# Reading a minibinder interface on an AB hydrolase-1 domain

An exposed leucine, followed directly by an aspartate, sits just past the end of a helix in our target, an AB hydrolase-1 domain-containing protein. It offers a small hydrophobic patch in a largely polar neighborhood.

Target sequence: MTFLLIPGAGGSAWYWHRVVALLEQHGERAVAVDLPADDDDADLITYADIASTAVLDADGPLTVVGQSMGALTAPIVAERLPTAALVLLNPMVPRPGESPGQWWATTGQQAAQVAYFREIGLGREEFDFVEDFFHDVPAEVRAEAEKHPEPEQSETPFAGPWPLPDWPDVPTRVLAGREDRLFPLEFQRRVTRERLGLEVEVIPGGHLAALSHPDEVATRLLRAE

Starting minibinder sequence: SEGLTPEEKEEELVKRMGENLREIFAFLGKLFIEAIKNADSEEEKEHLLEAFEKHVEGLLDFAEKKSPSFKEERKKIEESEEFQELMEKVRNA

Co-folded model of the target and the binder:
Amino acid sequence: MTFLLIPGAGGSAWYWHRVVALLEQHGERAVAVDLPADDDDADLITYADIASTAVLDADGPLTVVGQSMGALTAPIVAERLPTAALVLLNPMVPRPGESPGQWWATTGQQAAQVAYFREIGLGREEFDFVEDFFHDVPAEVRAEAEKHPEPEQSETPFAGPWPLPDWPDVPTRVLAGREDRLFPLEFQRRVTRERLGLEVEVIPGGHLAALSHPDEVATRLLRAE
Amino acid sequence: SEGLTPEEKEEELVKRMGENLREIFAFLGKLFIEAIKNADSEEEKEHLLEAFEKHVEGLLDFAEKKSPSFKEERKKIEESEEFQELMEKVRNA
Repeated sequence: MTFLLIPGAGGSAWYWHRVVALLEQHGERAVAVDLPADDDDADLITYADIASTAVLDADGPLTVVGQSMGALTAPIVAERLPTAALVLLNPMVPRPGESPGQWWATTGQQAAQVAYFREIGLGREEFDFVEDFFHDVPAEVRAEAEKHPEPEQSETPFAGPWPLPDWPDVPTRVLAGREDRLFPLEFQRRVTRERLGLEVEVIPGGHLAALSHPDEVATRLLRAE
Repeated sequence: SEGLTPEEKEEELVKRMGENLREIFAFLGKLFIEAIKNADSEEEKEHLLEAFEKHVEGLLDFAEKKSPSFKEERKKIEESEEFQELMEKVRNA
């Protein structure tokens, strides 16, 4: 089985490196891609092109994995290459005709995030990019992440309508981090049910679960494909 | 598969890359034909056509960079009736 691992904002393949190592230890091929996040000329089709070229040589069907905004790209790859499974981790679940820029408002993400912060007693409403992404990432992993700075994510992939007319005819799973502060668990359940008709699989960890809980992520990727 | 010479393995690799690219080109063609048909101006249509051509060229360039032996297969694809018909269909959308 070949796993194609697509990162979120910043576009760095490094995000996946702990999961890549575990999949390879289990005898699987794992390909994490670097996307041109700081290139204002690169849209979602360009991201899908780059991800697809990384696995053009695949001998069998793929498992395509997209994290966060990488879930905007993963279905496009799955529609145009032989794919056995599509797995979304803490995803932005898109809708045909909706721009990913509109997604935040149409899903009610901000209201859900604020409600969650109130529920868990954080005492603030504003999302802290450092604290709320990394709150469950071990200190040594976080220190290593600082050595791999991510480029600034361009707005280009968020501007136009999401390009697929329908969801790919591919078995799809959604993994939701129980402690995700950007996309709270109940928000992920609601959006996944509404847009895909699916139940999420709950895993431990926050938004960056592939860094904080790579064993749990790898186990779910290896299970029941 | 197993027992193939290095040359035979490379031929299989190149052939599979070409098959996958033909599927991607079919997808891109379908996508861009719809976008061009819905465009509001001749300028937007020309921009979309240029974008389509850029994606096709970029994919072929990436494949050849990944495997230099793809160069011969690339020529076969670009000269094929299938590819020529696709490019013309998008251009006339």

All structures and outcomes here are predictions from a structural model, plausible but untested by experiment.

That leucine is target Leu56. The binder's first helix crosses it and continues past target Arg80 and Leu81, while the second lies along the target helix bearing Asp49 and Thr53. Each variant is made from, and compared with, the best design so far, which we call the working design.

## The Asp49 helix and the Leu56 loop

The first variant combines Asn20Arg, Leu59Val and Lys66Glu. Binder Asn20 hydrogen-bonds to the backbone of target Leu56 and touches Leu81, while binder Leu59 rests against target Asp49. Binder Lys66 hydrogen-bonds to the backbone of target Thr53 and Ala54, near the similarly charged Arg29. In terms of predicted binding, this is a large step backward. No reliable bound arrangement emerges. Losing backbone hydrogen bonds may contribute, but the three substitutions cannot be judged separately.

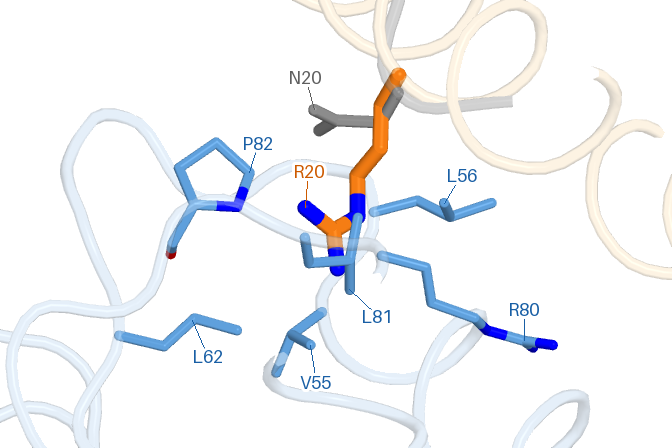
Asn20Arg is overlaid on the earlier pose near target Leu56 and Leu81, with the old side chain gray, the new one orange and target residues blue. Each close-up shows one of several predicted models, with close polar atoms joined by dashes; some don't hold up in repeat predictions, and the text doesn't count them.

Leu59Phe alone replaces the leucine lying against target Asp49. This variant is predicted to bind far worse, and its placement is uncertain. A rigid aromatic ring may fit poorly so close to the target helix.

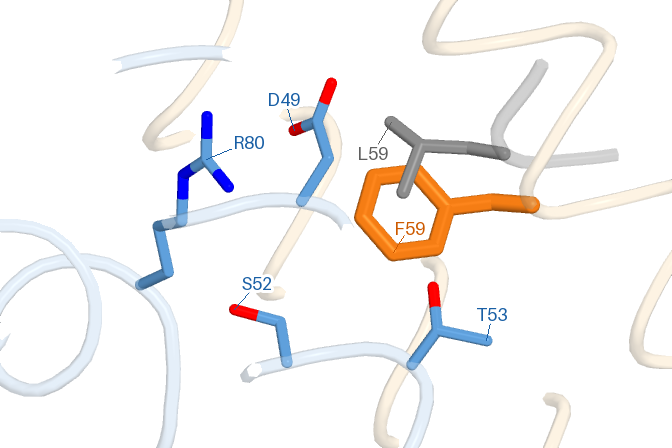
Leu59Phe is shown with target Asp49, Ser52 and Thr53.

His55Phe changes a binder histidine that contacts target Ile45 and Thr46 and hydrogen-bonds to Asp49. From what the model says, it likely diminishes binding greatly. There is no trustworthy pose to inspect, but phenylalanine keeps a ring while giving up its nitrogens, which suggests that the hydrogen bond matters.

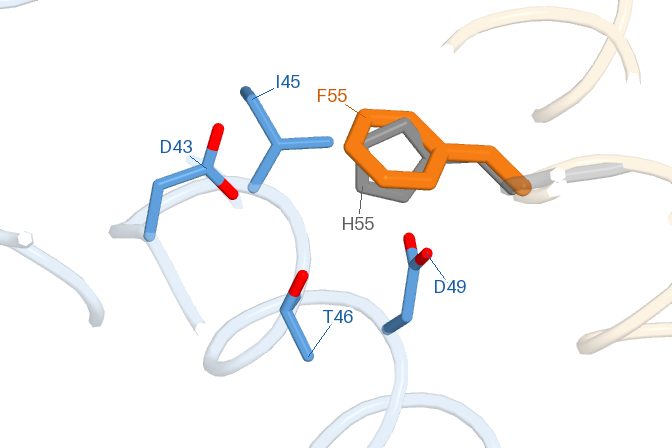
His55Phe is overlaid on the earlier pose beside target Ile45, Thr46 and Asp49.

Next come Leu13Arg, Asn20Tyr and Leu59Asn. The original residues meet the target at Asp57, at Leu56 and Leu81, and at Asp49, respectively. Their computed effect is to weaken binding severely, leaving the binder without a dependable position. Tyrosine may be too large to reproduce asparagine's backbone bond, although nothing isolates that effect.

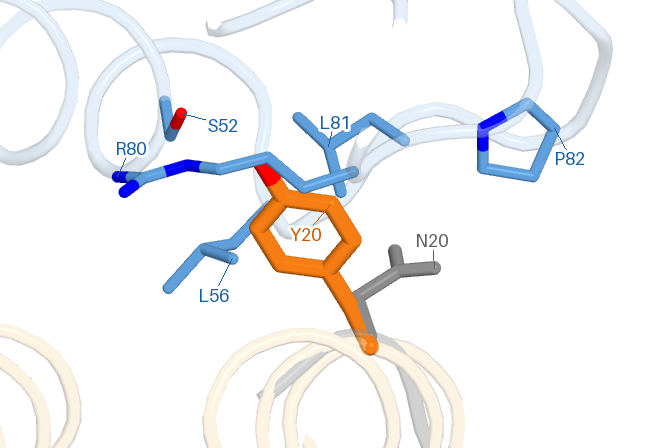
Asn20Tyr is overlaid on the earlier pose near target Leu56, Arg80 and Leu81.

His55Gln puts an amide in place of the ring that meets target Ile45, Thr46 and Asp49. For modelled binding, it is a major setback, and the complex is again poorly defined. Glutamine can donate hydrogen bonds, so polarity alone seems insufficient. Histidine probably supplies the shape and the bonding geometry together.

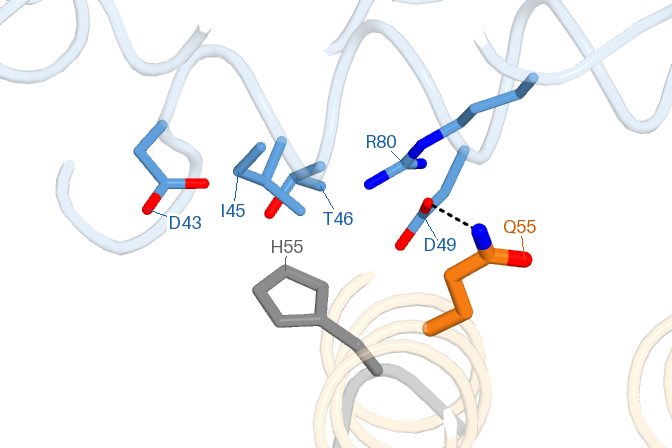
His55Gln is shown among target Ile45, Thr46 and Asp49.

## Around Arg80, Leu81 and Pro82

Glu23Tyr replaces a first-helix glutamate that only grazes target Arg80. This variant is predicted to bind better and becomes the working design. The tyrosine settles against target Pro82. Aromatic faces pair well with proline rings, and this added contact is a plausible source of the gain.

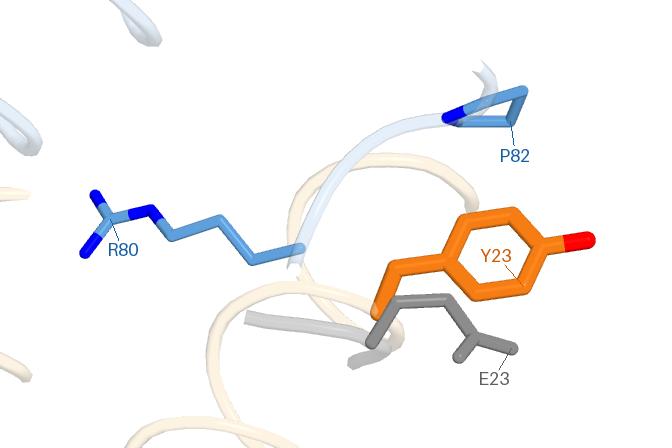
Glu23Tyr is shown with target Arg80 and Pro82.

Ile24Val shortens the neighboring binder residue, which lies against target Arg80 and Leu81. According to the model, it likely diminishes binding. Valine keeps Leu81 but loses Arg80, while binder His55 gains packing against target Asp49. Isoleucine's extra carbon seems to help fill the space beside Arg80.

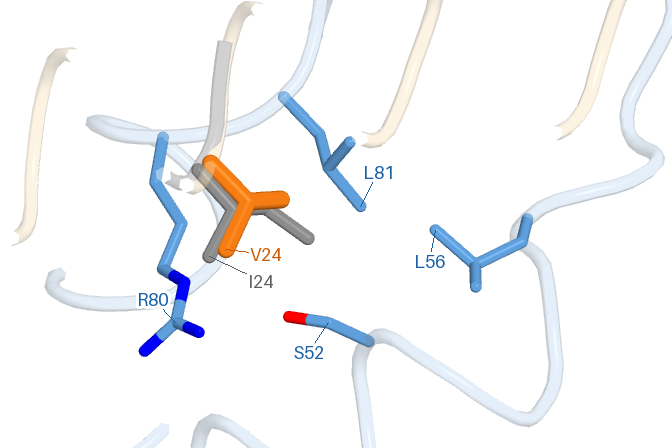
Ile24Val is shown near target Leu56, Arg80 and Leu81.

Leu13Lys, Ile24Asp and Lys66Ser arrive together. Binder Leu13 touches target Asp57, and binder Ile24 meets target Arg80 and Leu81. In the current working design, binder Lys66 adds a salt bridge with Asp57 to its backbone bonds. The combination is expected to weaken binding sharply. The model cannot place it reliably. One suspect is the cost of stripping water from an aspartate in a hydrophobic position, but the other substitutions may share the blame.

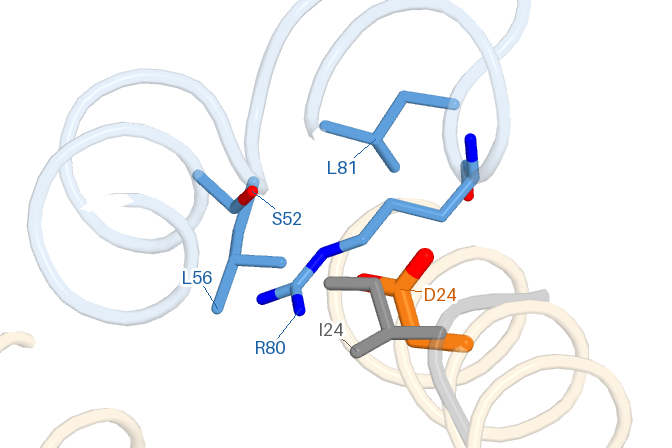
Ile24Asp is overlaid on the earlier pose beside target Leu56, Arg80 and Leu81.

## The acidic stretch from Asp43 to Asp59

Another variant joins Leu13Arg, Ile24Val and His55Arg. The leucine touches target Asp57, the isoleucine Arg80 and Leu81, and the histidine Ile45, Thr46 and Asp49. In predicted binding, it falls far behind the working design. Yet its contacts look attractive. Binder Arg13 forms a salt bridge with target Asp57, and binder Val24 reaches both Arg80 and Leu81 this time. Binder Arg55 bridges to target Asp43 and Asp49, touches Ile45 and hydrogen-bonds to Thr46. These contacts do not explain the loss, a reminder that extra salt bridges guarantee nothing.

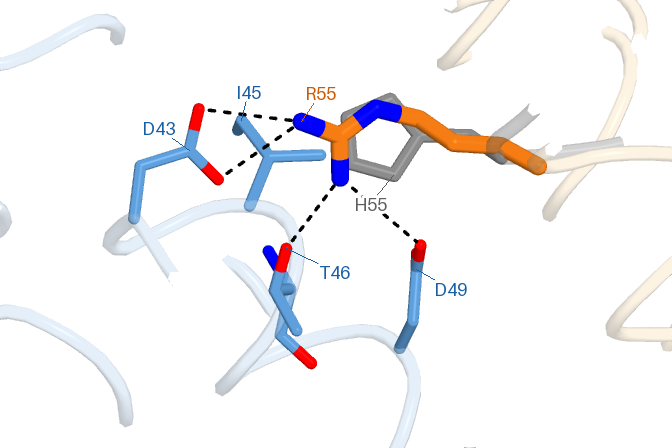
His55Arg is shown with target Asp43, Ile45, Thr46 and Asp49.

Now consider Tyr23Arg, Asp61Glu and Lys66Leu. The tyrosine rests on target Pro82, the aspartate has no lasting target partner, and the lysine bonds to target Thr53, Ala54 and Asp57. This variant is predicted to bind about the same and is not kept. Binder Arg23 still covers Pro82, while binder Leu66 only brushes the target. The lysine's bonds appear dispensable, unless the substitutions offset one another.

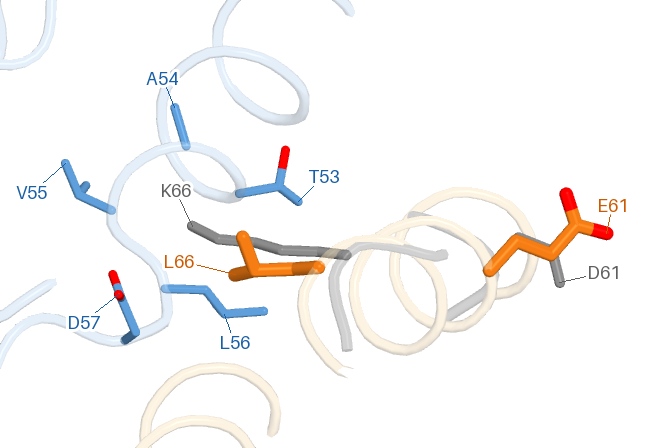
Lys66Leu and Asp61Glu are shown with the target segment from Thr53 to Asp57.

Phe62Ala removes a large second-helix ring that contacts target Thr53. From what the model says, it likely enhances binding, and it joins Tyr23 in the working design. Alanine still touches Thr53. Elsewhere, binder Lys66 gains packing against target Asp57, and binder Arg16 loses its packing against target Ala58. Perhaps the smaller side chain lets the helices settle more comfortably, though the contacts offer no clear explanation.

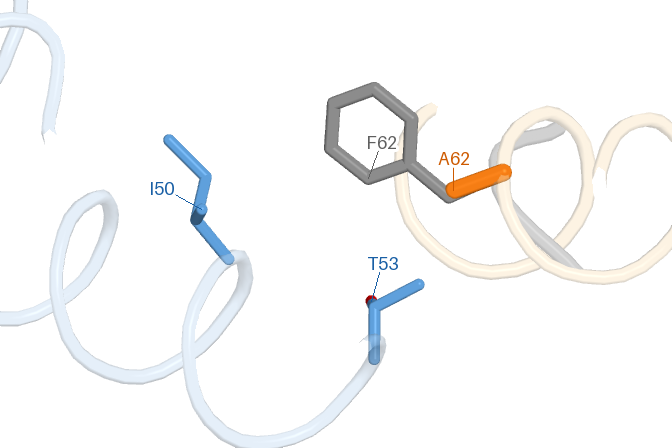
Phe62Ala is shown beside target Ile50 and Thr53.

Arg16Phe, Leu21Val and His55Glu span both binder helices. The arginine hydrogen-bonds to the backbone of target Asp57 and Ala58 and touches Asp59. The leucine meets target Leu56, and the histidine meets Ile45, Thr46 and Asp49. What these substitutions do to modelled binding is weaken it greatly. Binder Phe16 and Val21 still touch Asp59 and Leu56, respectively, but the backbone bonds vanish. Binder Glu55 sits close to the negative Asp49, and binder Leu59 and Ala62 lose their contacts. Repulsion may be lifting the second helix away, although its share of the loss is unknown.

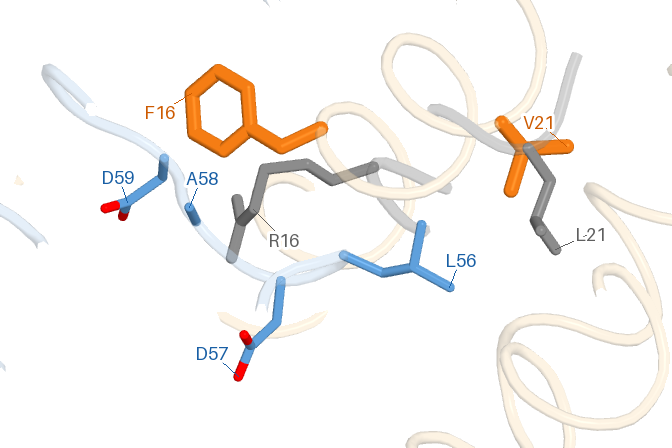
Arg16Phe and Leu21Val are shown along the target loop from Leu56 to Asp59.

Ala51Lys lengthens a second-helix residue with no consistent target contact. In terms of predicted binding, it is neither a gain nor a loss, so alanine stays. The lysine does form a salt bridge with target Asp43. At the rim of an interface, competition from water may leave such a pair with little net benefit.

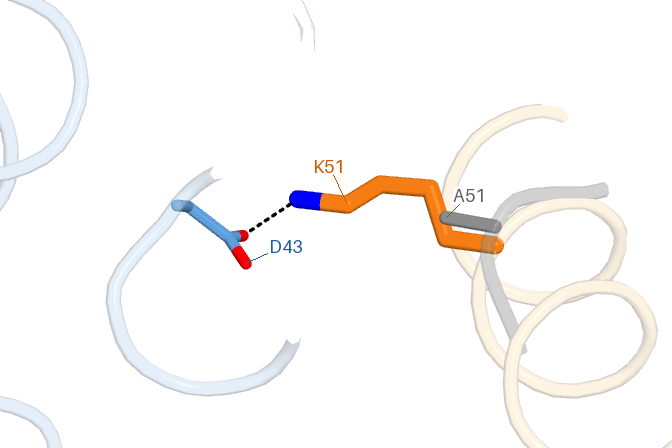
Ala51Lys is shown with target Asp43.

Lys66Met replaces a binder lysine that now lies against target Asp57 and near Arg29. The variant is expected to bind about as well as the working design and is set aside. Methionine contacts target Ala54 and removes the like-charge pairing with Arg29, apparently an even trade at a tolerant position.

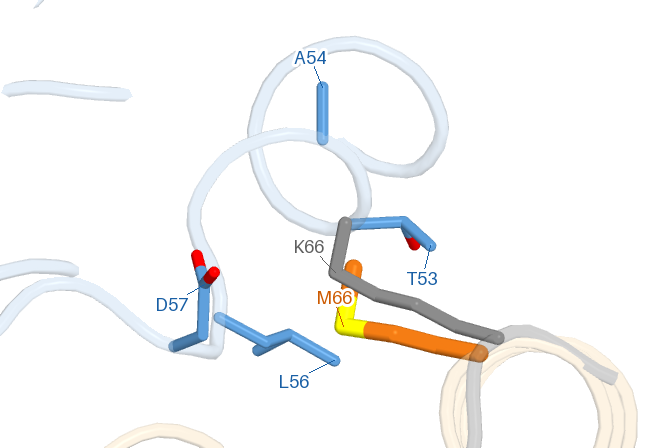
Lys66Met is shown near target Thr53, Ala54 and Asp57.

## Along the binder's first helix

Leu13Arg, Tyr23Trp and Phe27Ser are made together. The leucine touches target Asp57, the tyrosine Pro82, and the phenylalanine Ile76, Glu79, Arg80 and Leu164. The model indicates that they likely enhance binding, and all three enter the working design.

Binder Arg13 adds a salt bridge with target Asp57, the tryptophan stays on Pro82, and the serine keeps only Arg80. Binder Leu31 shifts from target Ile45 to Pro163, and binder Lys66 stops packing against Asp57. The charge pair and broader ring may outweigh the lost packing, or removing phenylalanine may itself ease the fit. No single substitution can take the credit, and Leu13Arg also appears in two variants that fare badly.

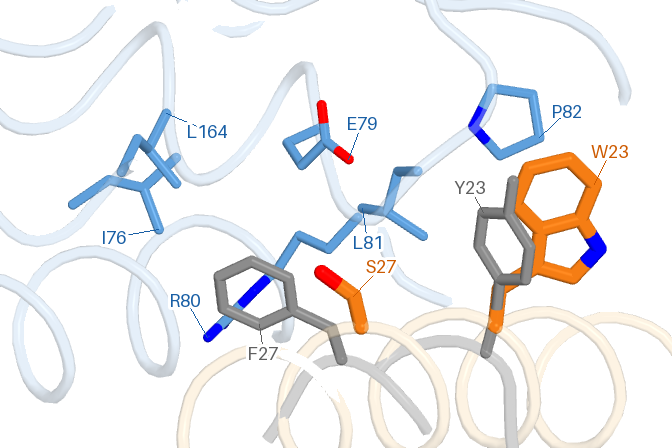
Phe27Ser and Tyr23Trp are shown with target Ile76, Glu79, Arg80, Pro82 and Leu164.

Met17Leu, Leu21Ile and Phe32Leu all preserve hydrophobic character. The methionine contacts target Leu56 and Asp57, the leucine also meets Leu56, and the phenylalanine has no stable target contact. Their predicted effect is to weaken binding drastically, with no credible docked arrangement, so none is kept. Altered branching may spoil the fit around Leu56, or losing Phe32 may disturb the binder's own fold.

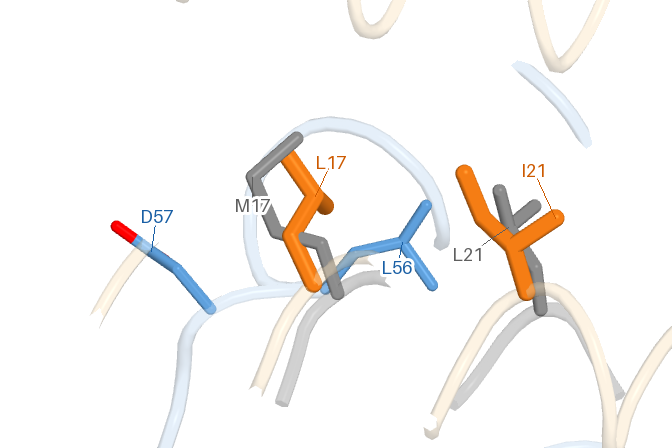
Met17Leu and Leu21Ile are shown beside target Leu56 and Asp57.

## The whole interface

The best design overall carries Leu13Arg, Glu23Trp, Phe27Ser and Phe62Ala relative to the start. It is predicted to bind far better than the starting design, with a confidently modelled interface.

Final sequence: SEGLTPEEKEEERVKRMGENLRWIFASLGKLFIEAIKNADSEEEKEHLLEAFEKHVEGLLDAAEKKSPSFKEERKKIEESEEFQELMEKVRNA

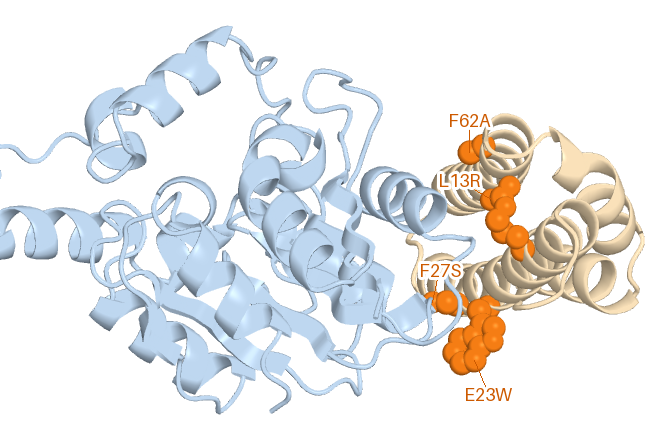
The final complex shows the target in pale blue and the binder in pale orange, with side chains that differ from the start as orange spheres.

On the binder's first helix, the predictions favor hydrophobic Met17 and Leu21 around target Leu56, with Asn20 and Arg16 hydrogen-bonding to that loop's backbone, although these positions are only varied in combinations. Binder position 24 prefers isoleucine against target Arg80 and Leu81, and position 23 suits a large side chain, such as an aromatic, that reaches target Pro82. Binder Arg13 facing target Asp57 and a small Ser27 are favored in company with Trp23.

On the second helix, the predictions favor His55 and Leu59 against target Asp49 and a small residue at position 62, while positions 51 and 66 allow some freedom. They argue against replacing His55, putting a bulky ring at 59, shortening Ile24 and, less certainly, placing acidic side chains at 24 or 55. Despite its many charges, this surface seems to reward close fit more reliably than added salt bridges.